Engineer: The target is a periplasmic protein from Legionella.

Target sequence: MNKWFVMMCALGLSTPTYAFSCYLTVVKSSCWKNYNVTVILQDPTNKDKEVTSVLIPANRMWAREKFECQPGQKLKFKAKFNPVFWEGDEGKVYMGKKYWELPKEVKKKELAWNISLCYPQQFAEVPLPPEAGGNCTCNMKEVPPIPPQ

Starting minibinder sequence: QNYPGLSPEEQAIVARLEEMLMYYFELRGWQDEDLDYEEIDRIIDMLMDMIDAYEELAEQNQQ

Analyst: All structures and outcomes here are computed predictions, not measurements.

Engineer: The first round is F25V+G29I+Q31M on the binder. F25 rests against target K107, K109 and E110, G29 grazes target W113, N114 and I115, and Q31 lies against target W100 and I115. Does it help, hurt or do neither?

Analyst: It hurts predicted binding, so the starting design remains the baseline. No reliable pose emerges. Losing the aromatic ring may cost packing, but the three swaps cannot be separated.

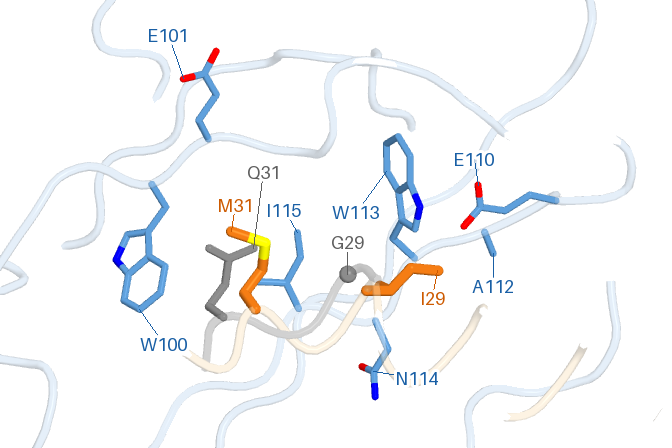
Q31M and G29I overlaid on the earlier pose near target W100, W113 and I115, with old side chains gray, new ones orange and target residues blue. Throughout, dashed lines are the polar contacts of just the one model drawn; the discussion ignores those that don't recur across predictions.

Engineer: Binder E26 hydrogen-bonds to target N114 and touches P145. R28 meets target P103 and K107, bonds to the E105 backbone and pairs with E110. M48 lies against target K107 and K108. Explain what E26Y+R28T+M48D does.

Analyst: It greatly impairs predicted binding, leaving no dependable pose. Threonine lacks arginine's reach and charge, which could matter, though the other swaps may share the blame.

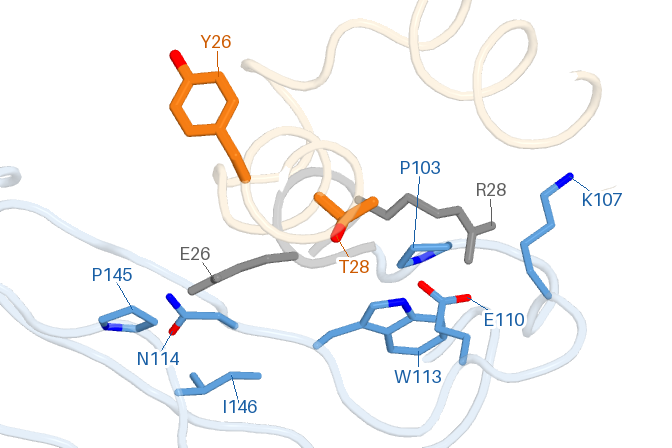
R28T and E26Y overlaid on the earlier pose near target P103, E110, N114 and P145.

Engineer: True or false: E26K alone, replacing the glutamate that contacts target N114 and P145, strengthens binding.

Analyst: False; predicted binding gets much weaker, and the binder's placement becomes uncertain. This target site is rich in lysines, so turning a negative charge positive may be more than the starting interface can tolerate.

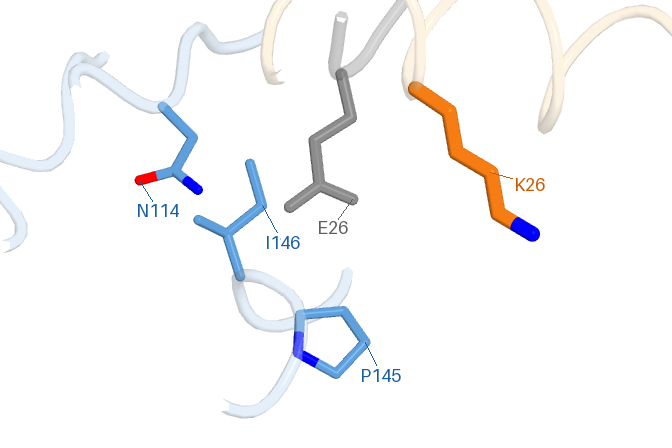
E26K overlaid on the earlier pose beside target N114, P145 and I146.

Engineer: What is your verdict on M48E, where the methionine leans on target K107 and K108: a help, a hindrance or neither?

Analyst: A help in the prediction, and it enters the baseline. E48 sits against target K108 and K109 and hydrogen-bonds to their backbone. A carboxylate can accept bonds from backbone amides while complementing nearby lysines, which probably explains the gain. Binder L21 now touches target K109, W30 reaches target M140, and D49 pairs with target K108. E26 lets go of target P145, and Q31 of target I115.

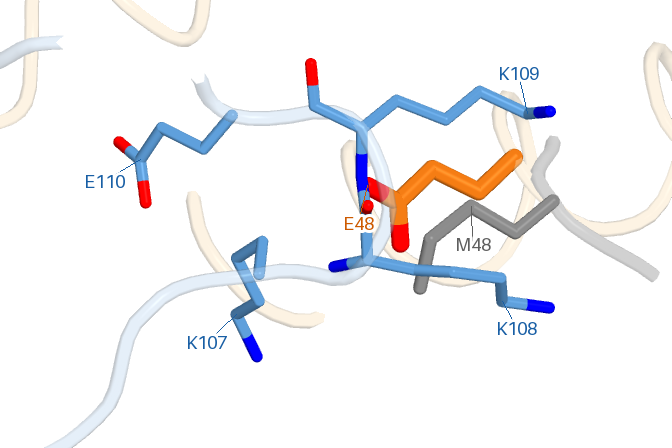
M48E beside target K107, K108, K109 and E110.

Engineer: Binder I44 sits against target K107. Does I44R improve recognition?

Analyst: No, predicted recognition worsens sharply, with no trustworthy pose. Isoleucine can cushion the hydrocarbon stem of a lysine, whereas arginine probably brings crowding and charge repulsion.

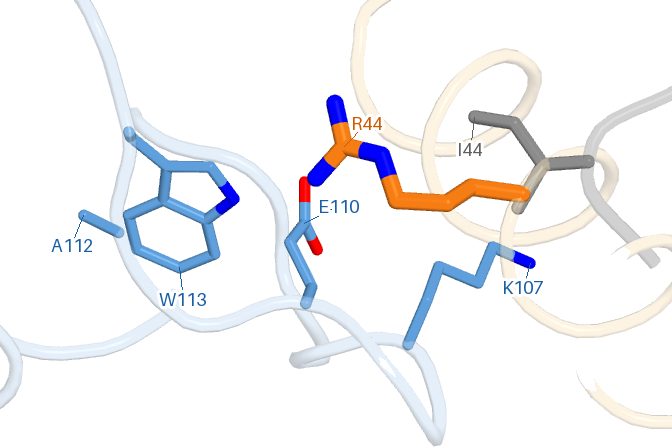
I44R overlaid on the earlier pose near target K107, E110 and W113.

Engineer: Binder I51 touches target K109. Does the I51V variant bind more tightly than the baseline?

Analyst: No; modelled binding is weaker. V51 still touches that lysine, but binder L21 no longer does. The smaller side chain may support the local packing less well.

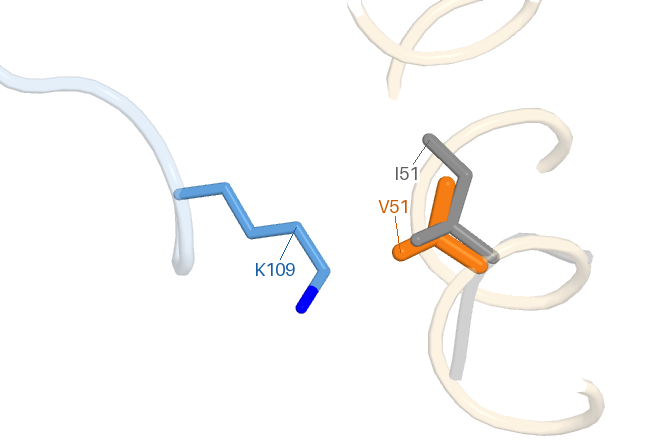
I51V beside target K109.

Engineer: Binder L21 also rests on target K109. Rate L21R: helps, hurts or neutral?

Analyst: It hurts predicted binding badly. R21 keeps the contact, but binder E48 loses its packing and backbone bond with target K109, and D49 loses its salt bridge to target K108. The added positive charge plausibly disturbs this lysine loop.

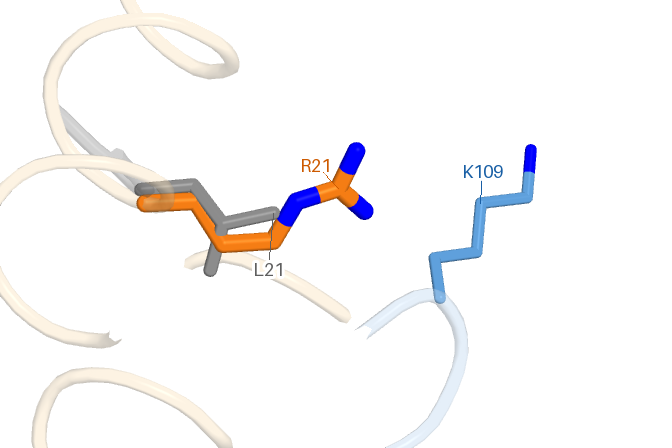
L21R beside target K109.

Engineer: Binder W30 contacts target S116 and M140, D45 forms a salt bridge with target K107, and I51 touches target K109. What does W30M+D45Q+I51E do to binding?

Analyst: It severely impairs computed binding, and no convincing pose remains. An aromatic ring, a charge pair and a hydrophobic contact are all replaced at once, so any of them could be responsible.

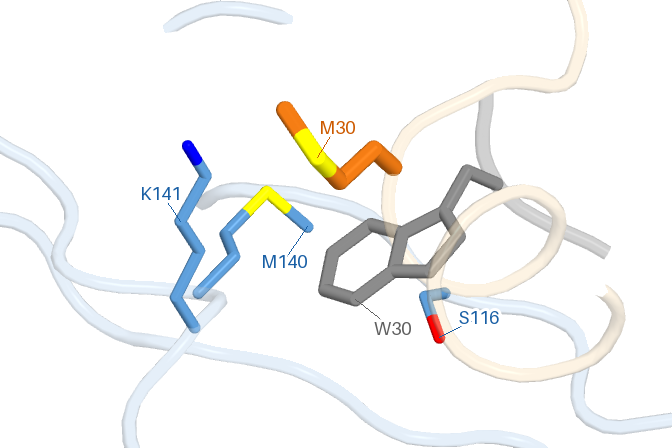
W30M overlaid on the earlier pose near target S116, M140 and K141.

Engineer: True or false: I51L, another swap of the isoleucine against target K109, strengthens binding.

Analyst: False; predicted binding is essentially unchanged, and I51 stays. Leucine keeps the lysine contact, although binder W30 slips off target S116 and M140. Given the valine result, hydrophobic size seems to matter more here than branching.

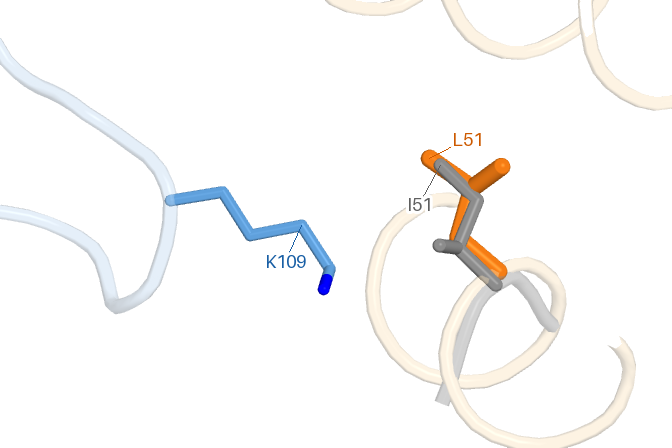
I51L beside target K109.

Engineer: Binder G29 has a backbone-to-backbone hydrogen bond with target S116. Is G29V a help, a hindrance or neither?

Analyst: A predicted help, so it joins M48E in the baseline. V29 nestles against target P103, W113 and I115, and its backbone now bonds to target W100. Binder Q31 adds a backbone bond to target K98. Valine probably covers a hydrophobic patch that glycine, with no side chain, leaves open.

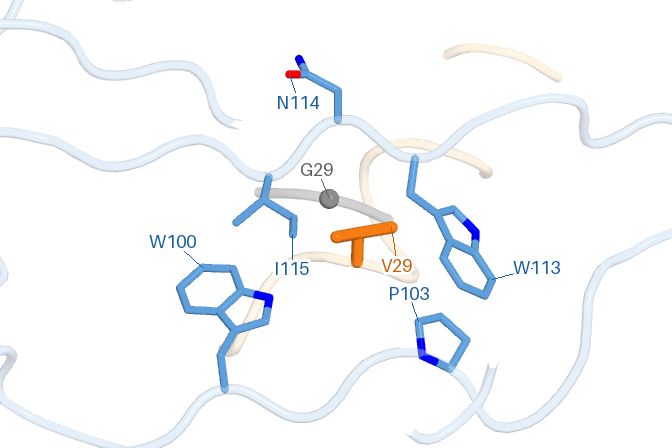
G29V among target W100, P103, W113 and I115.

Engineer: Binder R28 engages target P103, E105, K107 and E110. Q31 contacts target K98, W100 and E101, and E48 holds the backbone of target K108 and K109. Does R28Y+Q31G+E48R improve recognition?

Analyst: No, modelled recognition is far worse, and the pose is unresolved. Reversing the charge at binder position 48, beside the lysines, is one plausible cause, but this round does not isolate it.

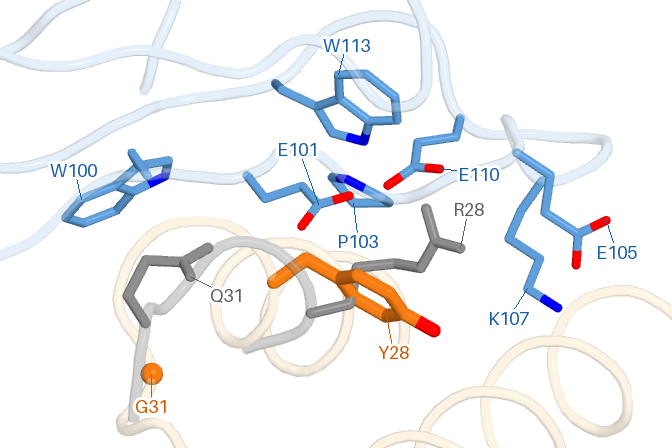
R28Y and Q31G overlaid on the earlier pose near target W100, P103 and E110.

Engineer: Binder E18 has no persistent contact with the target. Does the E18W variant bind more tightly than the baseline?

Analyst: No, predicted binding is essentially unchanged, so E18 stays. W18 reaches target K109, while binder Q31 loses its bond to target K98. A new contact need not bring a net gain.

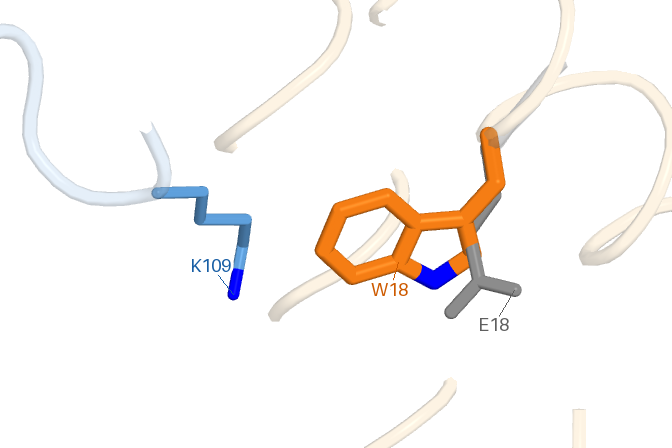
E18W beside target K109.

Engineer: Rate E26K on the current baseline, where the glutamate hydrogen-bonds to target N114: helps, hurts or neutral?

Analyst: Neutral in the prediction, and it is not kept. K26 finds no lasting partner, and binder E33 pairs with target K98 as Q31 loses its bond there. The same swap is very costly in the starting design, so M48E and G29V may anchor the binder well enough to absorb it.

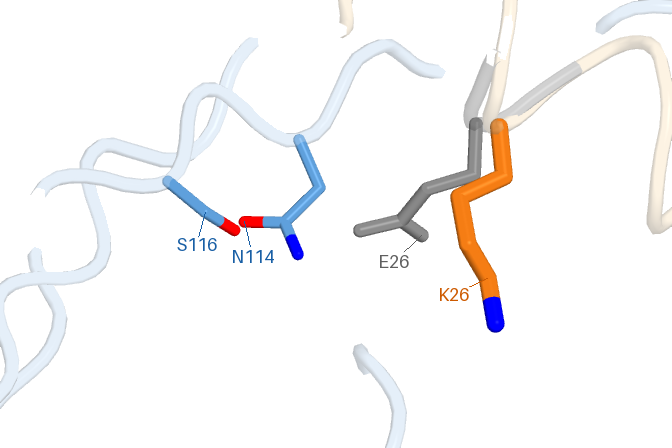
E26K near target N114 and S116.

Engineer: Explain what E26T does, replacing that same partner of target N114.

Analyst: It leaves computed binding about the same, and the baseline stands. T26 makes no stable target contact either, which suggests that the hydrogen bond is dispensable in this background.

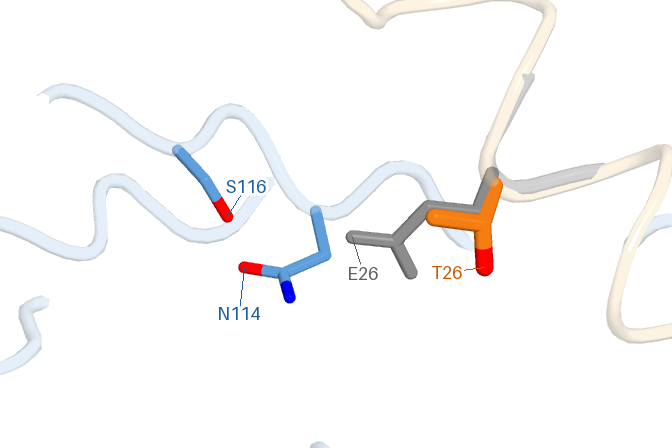
E26T near target N114 and S116.

Engineer: Binder F25 lies against target K107, K109 and E110, Q31 contacts target K98, W100 and E101, and E33 has no regular target partner. True or false: F25Y+Q31I+E33D strengthens binding.

Analyst: True, predicted binding improves, and all three swaps enter the baseline. Y25 keeps the ring's contacts and adds a hydrogen bond to the target K109 backbone. I31 settles among target F77, W100, I115, S116, L117 and Q122, bonding backbone to backbone with S116. D33 only skims target K97, K98, W100 and Q122.

The pose shifts too, bringing binder Y37 onto target W100. L21 loses its packing with target K109, R28 its packing with target E110, and V29 its bond to target W100. Burying isoleucine and adding the tyrosine hydroxyl are both plausible benefits, but no single swap can take the credit.

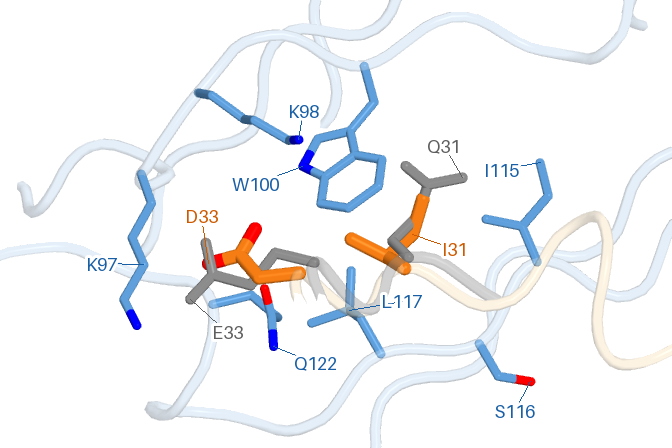
Q31I and E33D near target K98, W100, I115, L117 and Q122, with the old binder overlaid on the new pose.

Engineer: Binder E55 forms a salt bridge with target K109. What is your verdict on E55V: help, hindrance or neither?

Analyst: Neither, as modelled, so E55 stays. V55 makes no lasting target contact, while binder D41 comes against target K107. That salt bridge appears to contribute little, as is common for charge pairs exposed to water.

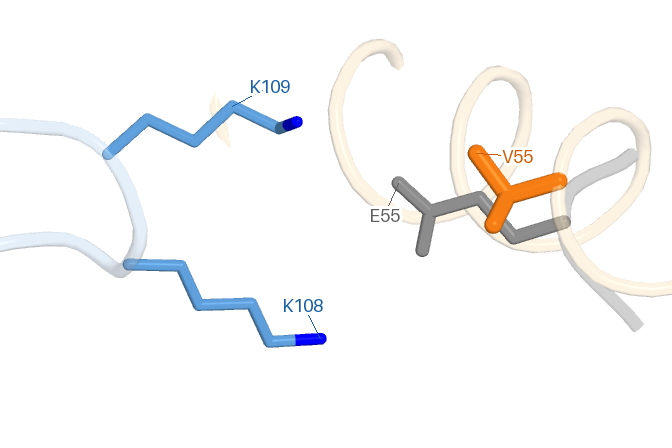
E55V near target K108 and K109.

Engineer: Binder Y25 covers target K107, K109 and E110 and bonds to the K109 backbone. Does Y25N improve recognition?

Analyst: No, predicted recognition worsens. N25 touches only target E110. Binder I31 loses packing with target S116, E48 its bond to target K108, and E55 its bridge to target K109. New links from E18 to target K109 and from D33 to target Q122 apparently cannot make up for this. Asparagine is probably too small to span the loop as the ring does.

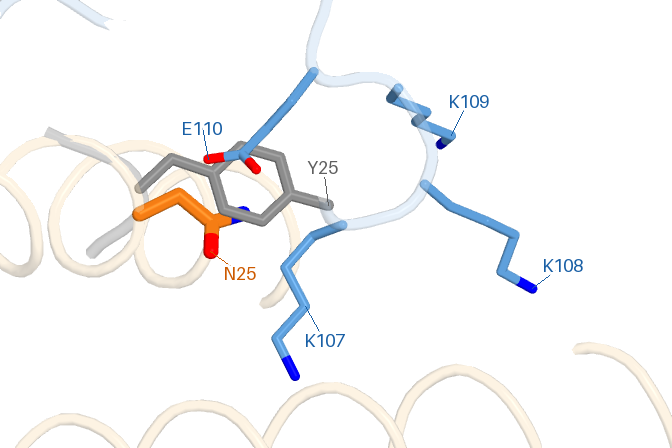
Y25N beside target K107, K108, K109 and E110.

Engineer: Binder L21 and I51 now just brush target K109, while D45 pairs with target K107. Does L21M+D45S+I51M bind more tightly than the baseline?

Analyst: No; computed binding is weaker. None of the new residues holds a target contact. Binder Y25 and E48 lose their bonds to the target backbone, and D52 its bridge to target K108, although E18 and D33 again link to target K109 and Q122, respectively. Removing the D45 charge may matter, but the methionines could also contribute.

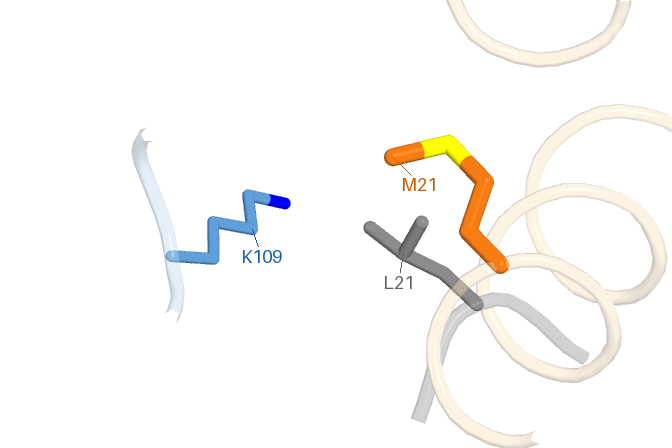
L21M near target K109.

Engineer: Binder R28 lies along target P103 and the like-charged K107, bonds to the E105 backbone and forms a salt bridge with E110. Rate R28I: helps, hurts or neutral?

Analyst: It hurts predicted binding greatly. I28 merely grazes target P103, and the only gain elsewhere is a backbone bond from binder D33 to target Q122. Arginine's length and charged, hydrogen-bonding tip seem to outweigh any repulsion from the neighbouring lysine.

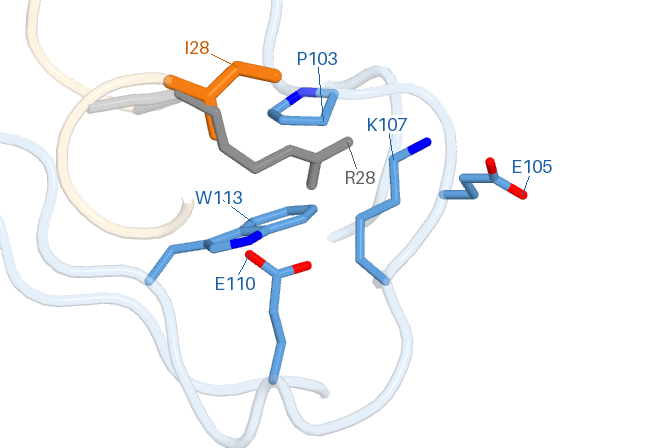
R28I near target P103, E105, K107 and E110.

Engineer: Which design is best overall?

Analyst: The one carrying F25Y+G29V+Q31I+E33D+M48E. It is predicted to bind far better than the start, with a confidently modelled interface.

Final sequence: QNYPGLSPEEQAIVARLEEMLMYYYELRVWIDDDLDYEEIDRIIDMLEDMIDAYEELAEQNQQ

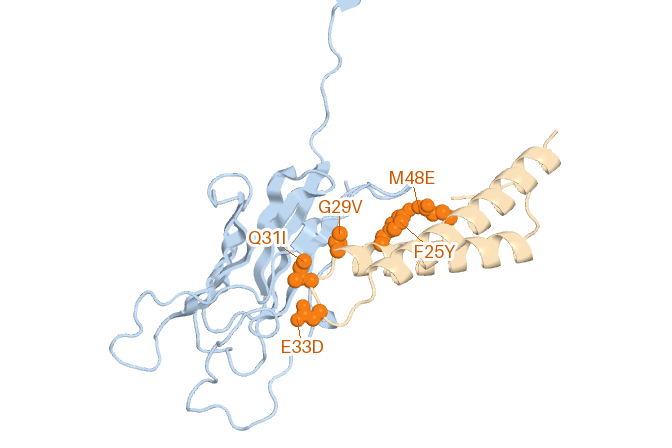
The whole final complex, with the target pale blue, the binder pale orange and side chains that differ from the start as orange spheres.

Engineer: What does this target want from a binder?

Analyst: The predictions favor engaging two areas. At the target's K107 to E110 loop, they favor arginine at binder position 28, an aromatic ring at 25, a hydrophobic side chain at 44 and glutamate at 48 to bond with the backbone. Binder D45 and D52 supply salt bridges to the lysines, though neither is tested alone.

On the hydrophobic surface around target W100, P103, W113 and I115, they favor valine at binder position 29. I31, which arrives with other swaps, extends that packing, accompanied by the aromatic W30 and Y37.

They disfavor arginine at binder positions 21 and 44, shrinking the side chain at 25 or 51, and replacing R28. Positions 18 and 55 tolerate the swaps tried, whereas 26 accepts lysine only after the modelled interface improves elsewhere.